Designing a minibinder for a Listeriaceae N-acetyltransferase domain-containing protein

A leucine sat on a surface helix of the target, an oily side chain with a glutamate and a lysine for neighbours. The target was an N-acetyltransferase domain-containing protein from Listeriaceae, and its partner was a helical minibinder of 91 residues. All structures here were computed, and every outcome came from assessing their interfaces, with nothing measured.

Target sequence: MQIRLSVREDASSMVELEHLVWTPGTTPGNIHFDSEAEFLLKNPPGSKVVVVKEDKVIGILGYKSPIPLPSNKHVVELDIAVHPDYQREGIGQLLMDKMKEIAREKGYLKISLRVLSINQRAIRFYEKNGFKQEGLLEKEFIIDGKFVDDILMAYFL

Starting binder: MSPEEREAVNRREAREVVRRFLAAIERRDLERIARLLRAIRDDENPFIRLVYKVAEEPVEEFLYYARIGWMEDALEELRQKFERVLDYLEQ

In the starting model, that leucine, target Leu41, lay against Leu50 and Val54 from the binder's third helix and Val85 and Tyr88 from its fourth. Nearby, binder Lys53 formed salt bridges with target Asp34 and Glu38, and binder Arg84 rested on target Pro44. Binder Tyr65 reached a separate target loop at Ile67 and Pro68.

The first round put alanine in place of Leu50 in the binder's third helix, and was predicted to diminish binding sharply. The leucine had rested against target Glu38 and Leu41, whereas the alanine variant could not be placed on the target with confidence. A lone methyl group probably left too much of that surface uncovered. The starting sequence remained the working design.

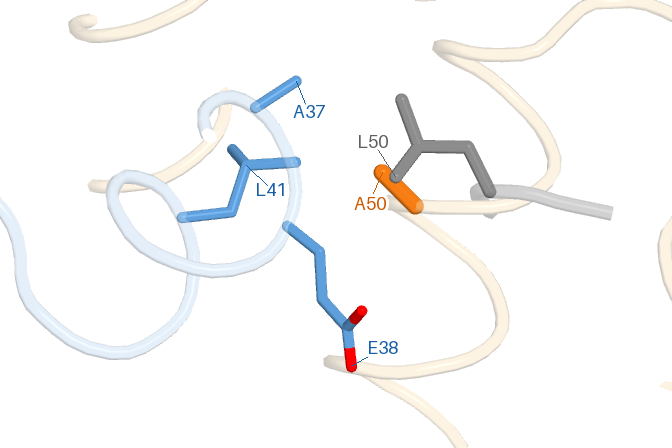
Alanine (orange) in place of binder Leu50 (gray), with target Ala37, Glu38 and Leu41 in blue. The close-ups each come from a single predicted structure, whose polar contacts are dashed; the text counts only contacts that most of the models share.

Lysine in place of Arg49, one position earlier in the binder, left predicted binding about the same. Neither side chain held a steady contact with the target, and the positive charge was preserved. The replacement was not kept.

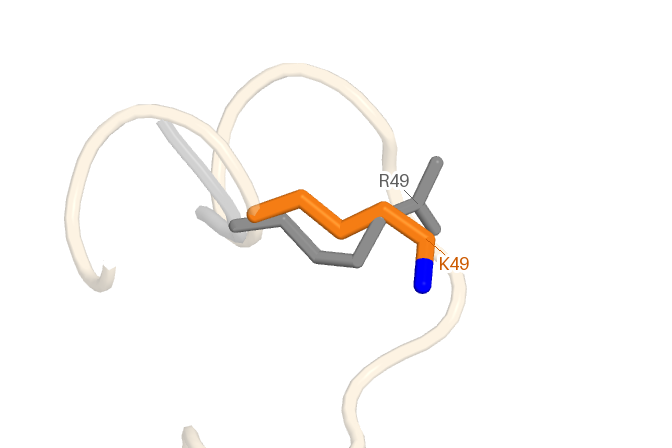
Lysine in place of binder Arg49, with no target residue near enough to draw.

In the binder's fourth helix, glycine in place of Asp73 made no appreciable difference to predicted binding. The aspartate had no consistent partner on the target at this stage, and glycine found none, so there was apparently little to lose. Asp73 stayed.

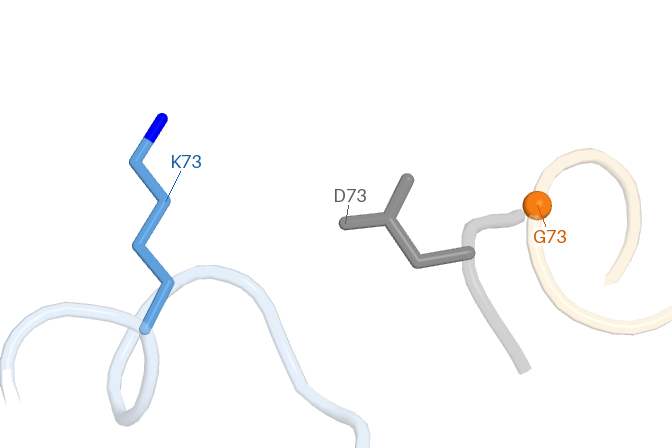
Glycine in place of binder Asp73, shown with the target's Lys73.

The next round tried methionine in place of Val54 in the third helix, a replacement predicted to diminish binding. Valine had touched target Leu41, and methionine extended to target Lys42 as well. Binder Asp73 also gained a contact with target Pro70, and binder Arg84 a hydrogen bond to the backbone of target Leu41. These gains did not explain the result, though the longer side chain may have fitted less comfortably against the target helix. Valine was retained.

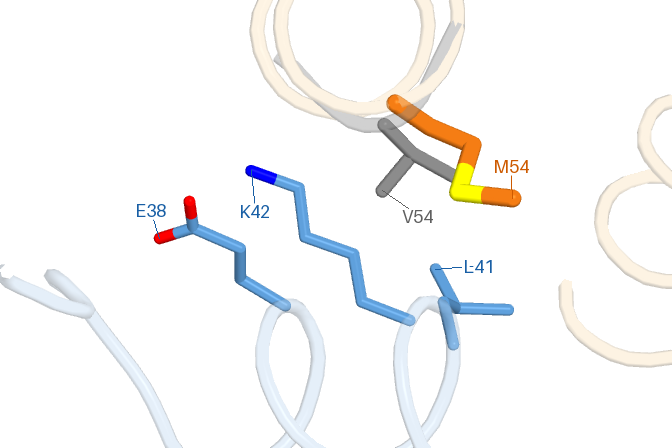
Methionine in place of binder Val54, beside target Glu38, Leu41 and Lys42.

With lysine in place of binder Leu50, binding was predicted to diminish greatly. Where leucine had covered target Glu38 and Leu41, the model now offered no reliable arrangement of the complex. Lysine might seem a natural partner for a glutamate, but leucine had probably been using the carbon-rich part of that side chain, and burying a charge beside target Leu41 would be costly. The working design kept its leucine.

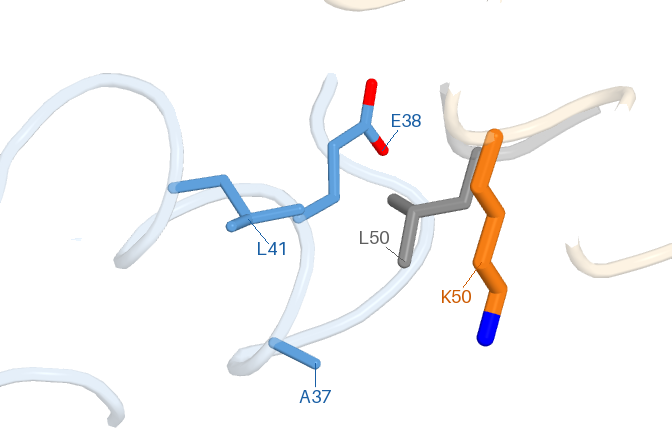
Lysine in place of binder Leu50, with target Ala37, Glu38 and Leu41.

Leucine in place of binder Val54 was predicted to diminish binding and was set aside. Like methionine, it kept the contact with target Leu41 and added target Lys42, but this time binder Val85 lost touch with that target leucine. The extra carbon may have crowded the side chains gathered there.

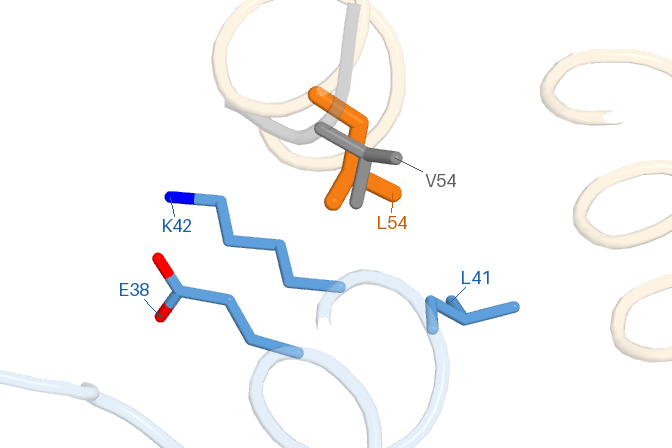
Leucine in place of binder Val54, near target Glu38, Leu41 and Lys42.

Histidine in place of Trp70, in the binder's fourth helix, was predicted to boost binding. The tryptophan had made no lasting contact, whereas histidine settled against target Leu69. Elsewhere, binder Val54 picked up target Glu38 and binder Asp73 met target Pro70. The smaller ring plausibly let this part of the helix sit closer to the target loop. The His70 variant became the working design.

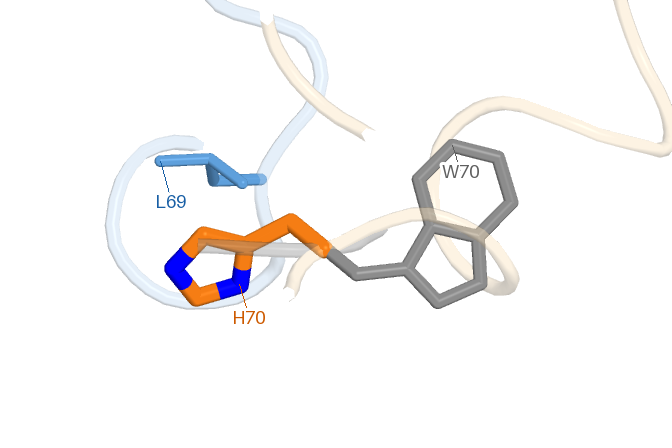
Histidine in place of binder Trp70, with target Leu69.

Predicted binding held level when the following round put aspartate in place of Glu31, in the binder's second helix. The replacement shortened an acidic side chain that engaged the target in neither form. It was not carried forward.

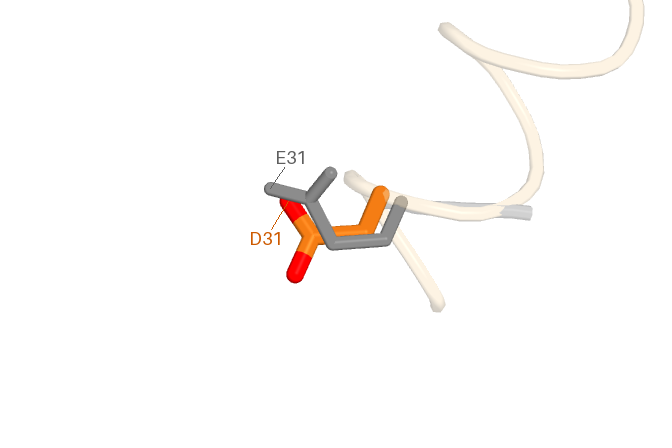
Aspartate in place of binder Glu31, with no target residue within drawing range.

Arginine in place of Ile68, in the binder's third helix, had little effect on predicted binding. Neither residue touched the target consistently. Binder Lys53 lost its backbone hydrogen bond to target Lys42, and binder Val54 its contact with target Glu38, which suggested that these particular interactions counted for little. The working design was unchanged.

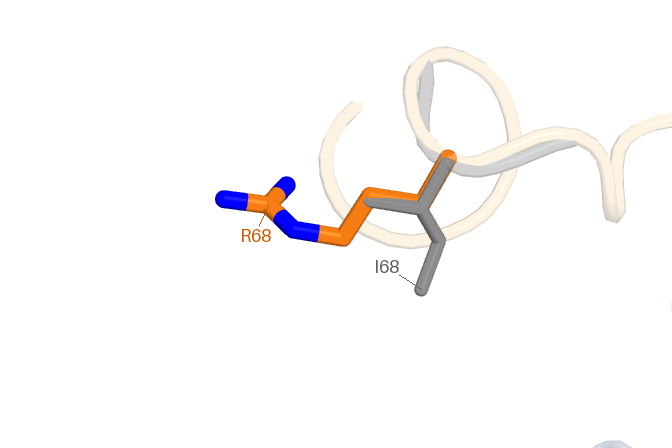
Arginine in place of binder Ile68, with no target residue close enough to show.

Back in the binder's second helix, glycine in place of Ala39 came out about even in predicted binding. The position had no steady target contact before or after, and binder Val54 again parted from target Glu38 at no evident cost. Glycine tends to loosen a helix, but no such penalty showed in this comparison. Alanine stayed.

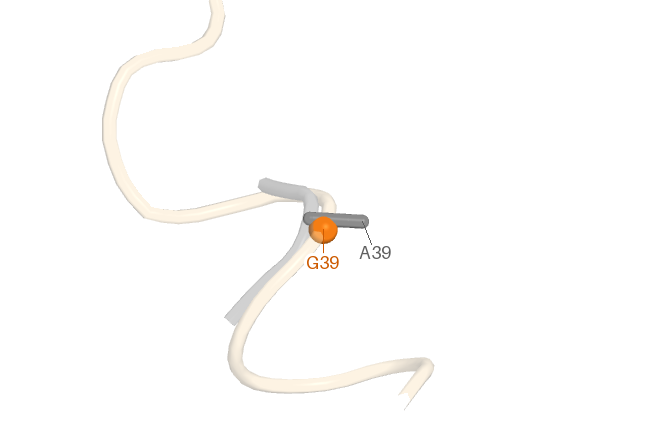
Glycine in place of binder Ala39, with no target residue near enough to appear.

A round with histidine in place of Lys53, in the binder's third helix, was predicted to diminish binding severely. Lysine had formed salt bridges with target Asp34 and Glu38, lain along that glutamate and made the backbone hydrogen bond to target Lys42. Histidine only grazed these residues, and binder Asp73 lost its contact with target Pro70. Being shorter and mostly uncharged at neutral pH, histidine probably lacked both the reach and the charge for this acidic patch. Lysine was kept.

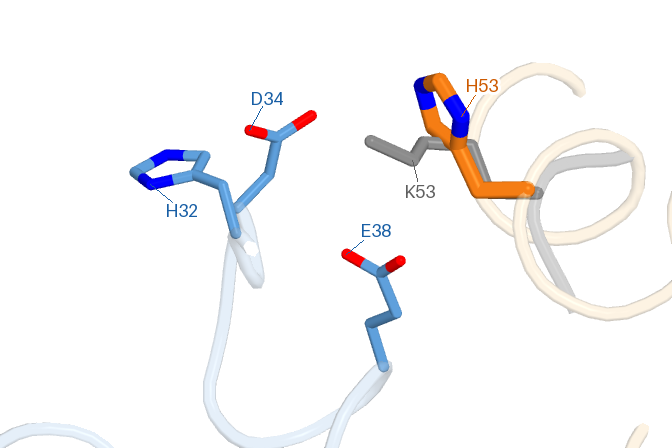
Histidine in place of binder Lys53, with target His32, Asp34 and Glu38.

Tyrosine in place of binder Leu50 diminished predicted binding by a wide margin and was discarded. In the working design, leucine nestled against target Ala37, Glu38 and Leu41, but with tyrosine the binder's placement became uncertain. Taken with alanine and lysine, this pointed to a spot suited to a medium-sized nonpolar side chain, with little room for a hydroxyl-bearing ring.

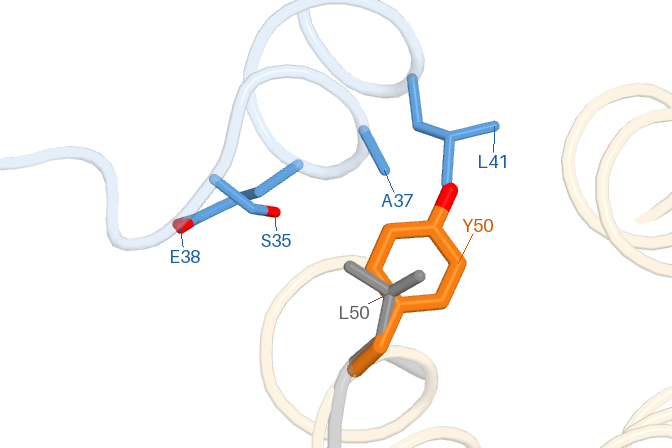
Tyrosine in place of binder Leu50, laid onto the earlier design's pose, with target Ser35, Ala37, Glu38 and Leu41.

Next came valine in place of Ala74 in the binder's fourth helix, which was predicted to boost binding. Alanine had no stable contact, while valine reached target Pro68, and binder Val54 gained a contact with target Lys42. The added methyl groups likely filled a gap over the nonpolar proline ring. Val74 joined His70 in the working design.

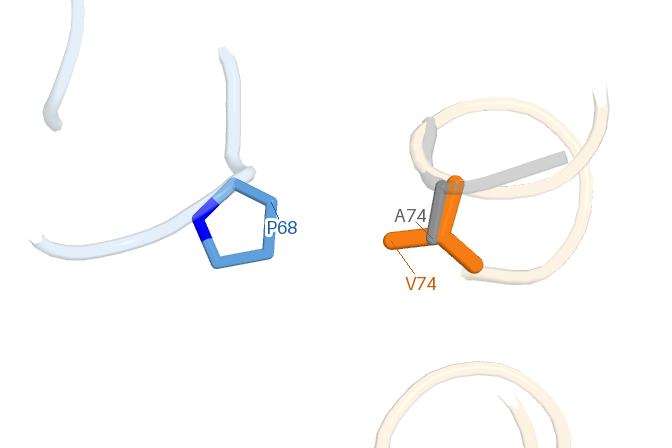
Valine in place of binder Ala74, with target Pro68.

Binding was predicted to diminish with phenylalanine in place of binder Val54. Both side chains touched target Leu41 and Lys42, so the contacts alone gave no reason. Methionine, leucine and phenylalanine are all larger than valine and lack its branch next to the backbone, which suggested that its compact shape mattered. The replacement was dropped.

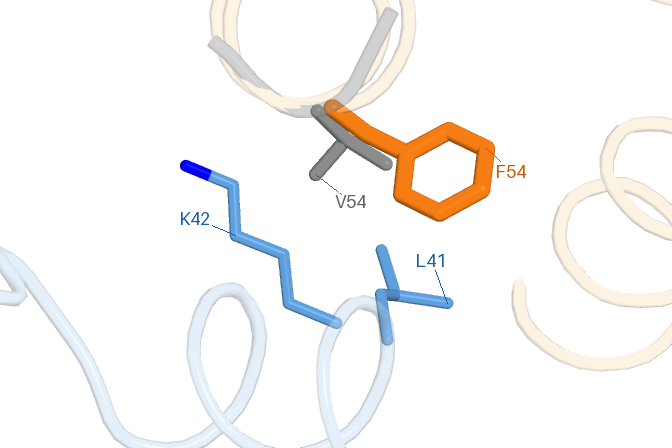
Phenylalanine in place of binder Val54, beside target Leu41 and Lys42.

Leucine in place of Asp73, in the binder's fourth helix, was predicted to diminish binding. By now the aspartate lay against target Leu69 and Pro70, and leucine added target Pro68. However, binder Tyr65 lost target Ile67 and binder Val54 lost target Lys42. The local gain may have come at the expense of the fit elsewhere, and aspartate remained.

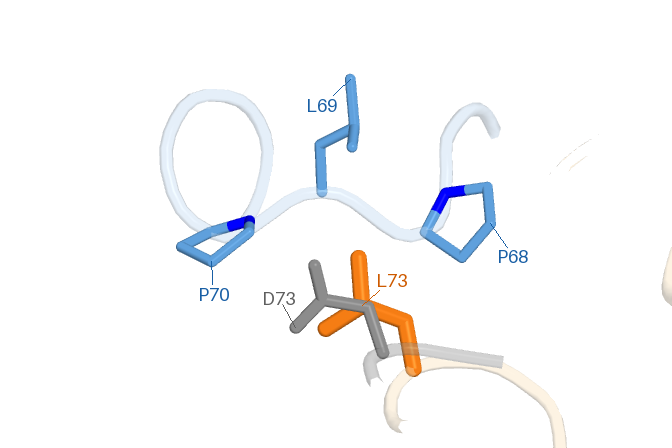
Leucine in place of binder Asp73, with target Pro68, Leu69 and Pro70.

Farther along the same helix, methionine in place of Tyr88 diminished predicted binding. It met the same target residues as tyrosine, Ala37 and Leu41, so no lost partner accounted for the decline. A broad, rigid ring may have covered that nonpolar surface better than a thin, flexible chain. Tyrosine was retained.

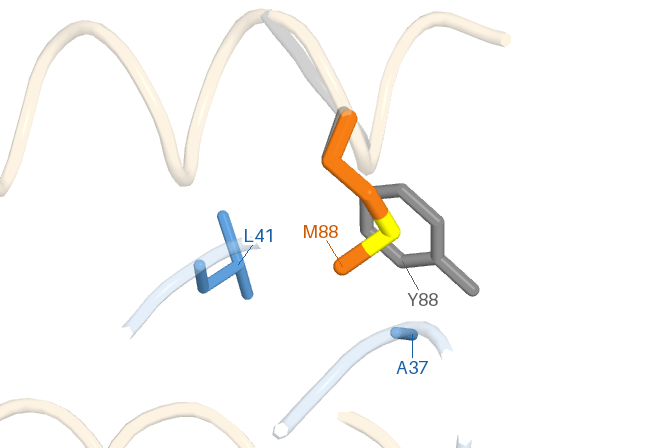
Methionine in place of binder Tyr88, with target Ala37 and Leu41.

Another round put methionine in place of binder Asp73, and binding was predicted to diminish. Methionine kept the contacts with target Leu69 and Pro70 and added target Pro68, while binder Tyr65 again came away from target Ile67. Since glycine had been tolerated here, albeit in an earlier working design, added nonpolar bulk seemed a likelier cause than the missing charge. The replacement was not adopted.

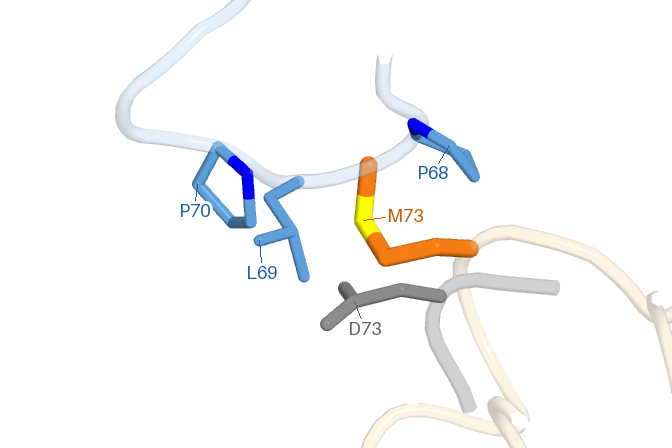
Methionine in place of binder Asp73, with target Pro68, Leu69 and Pro70.

The best design overall carried histidine in place of Trp70 and valine in place of Ala74. Together they were predicted to boost binding greatly over the starting design, and the interface was modelled with confidence.

Final binder: MSPEEREAVNRREAREVVRRFLAAIERRDLERIARLLRAIRDDENPFIRLVYKVAEEPVEEFLYYARIGHMEDVLEELRQKFERVLDYLEQ

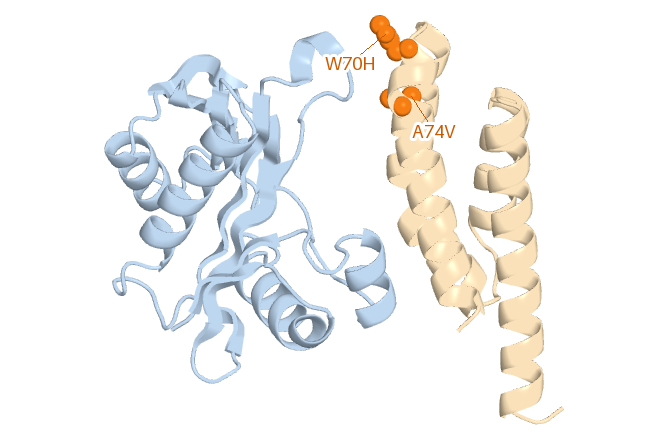
The whole final complex, with the target in pale blue, the binder in pale orange and the changed side chains, His70 and Val74, as orange spheres.

The predictions favored a binder that surrounded target Leu41 with closely fitted side chains: leucine at binder position 50, compact valine at 54 and aromatic tyrosine at 88. Binder Arg84 and Val85 completed that cluster but were never varied. Beside it, target Asp34 and Glu38 appeared to need a long, positively charged partner, which binder Lys53 supplied. Along the target stretch from Ile67 to Pro70, where binder Tyr65 also lay, the predictions favored a modest ring at binder position 70 and a small branched nonpolar side chain at 74, with aspartate left at 73.

The replacements most to be avoided, by these predictions, were a tiny, charged or aromatic residue at binder position 50 and histidine at 53, followed by larger nonpolar side chains at 54 or 73 and methionine at 88. Replacements that stayed out of contact with the target changed little, and touching more of the target appeared to help only where the rest of the interface could keep its fit.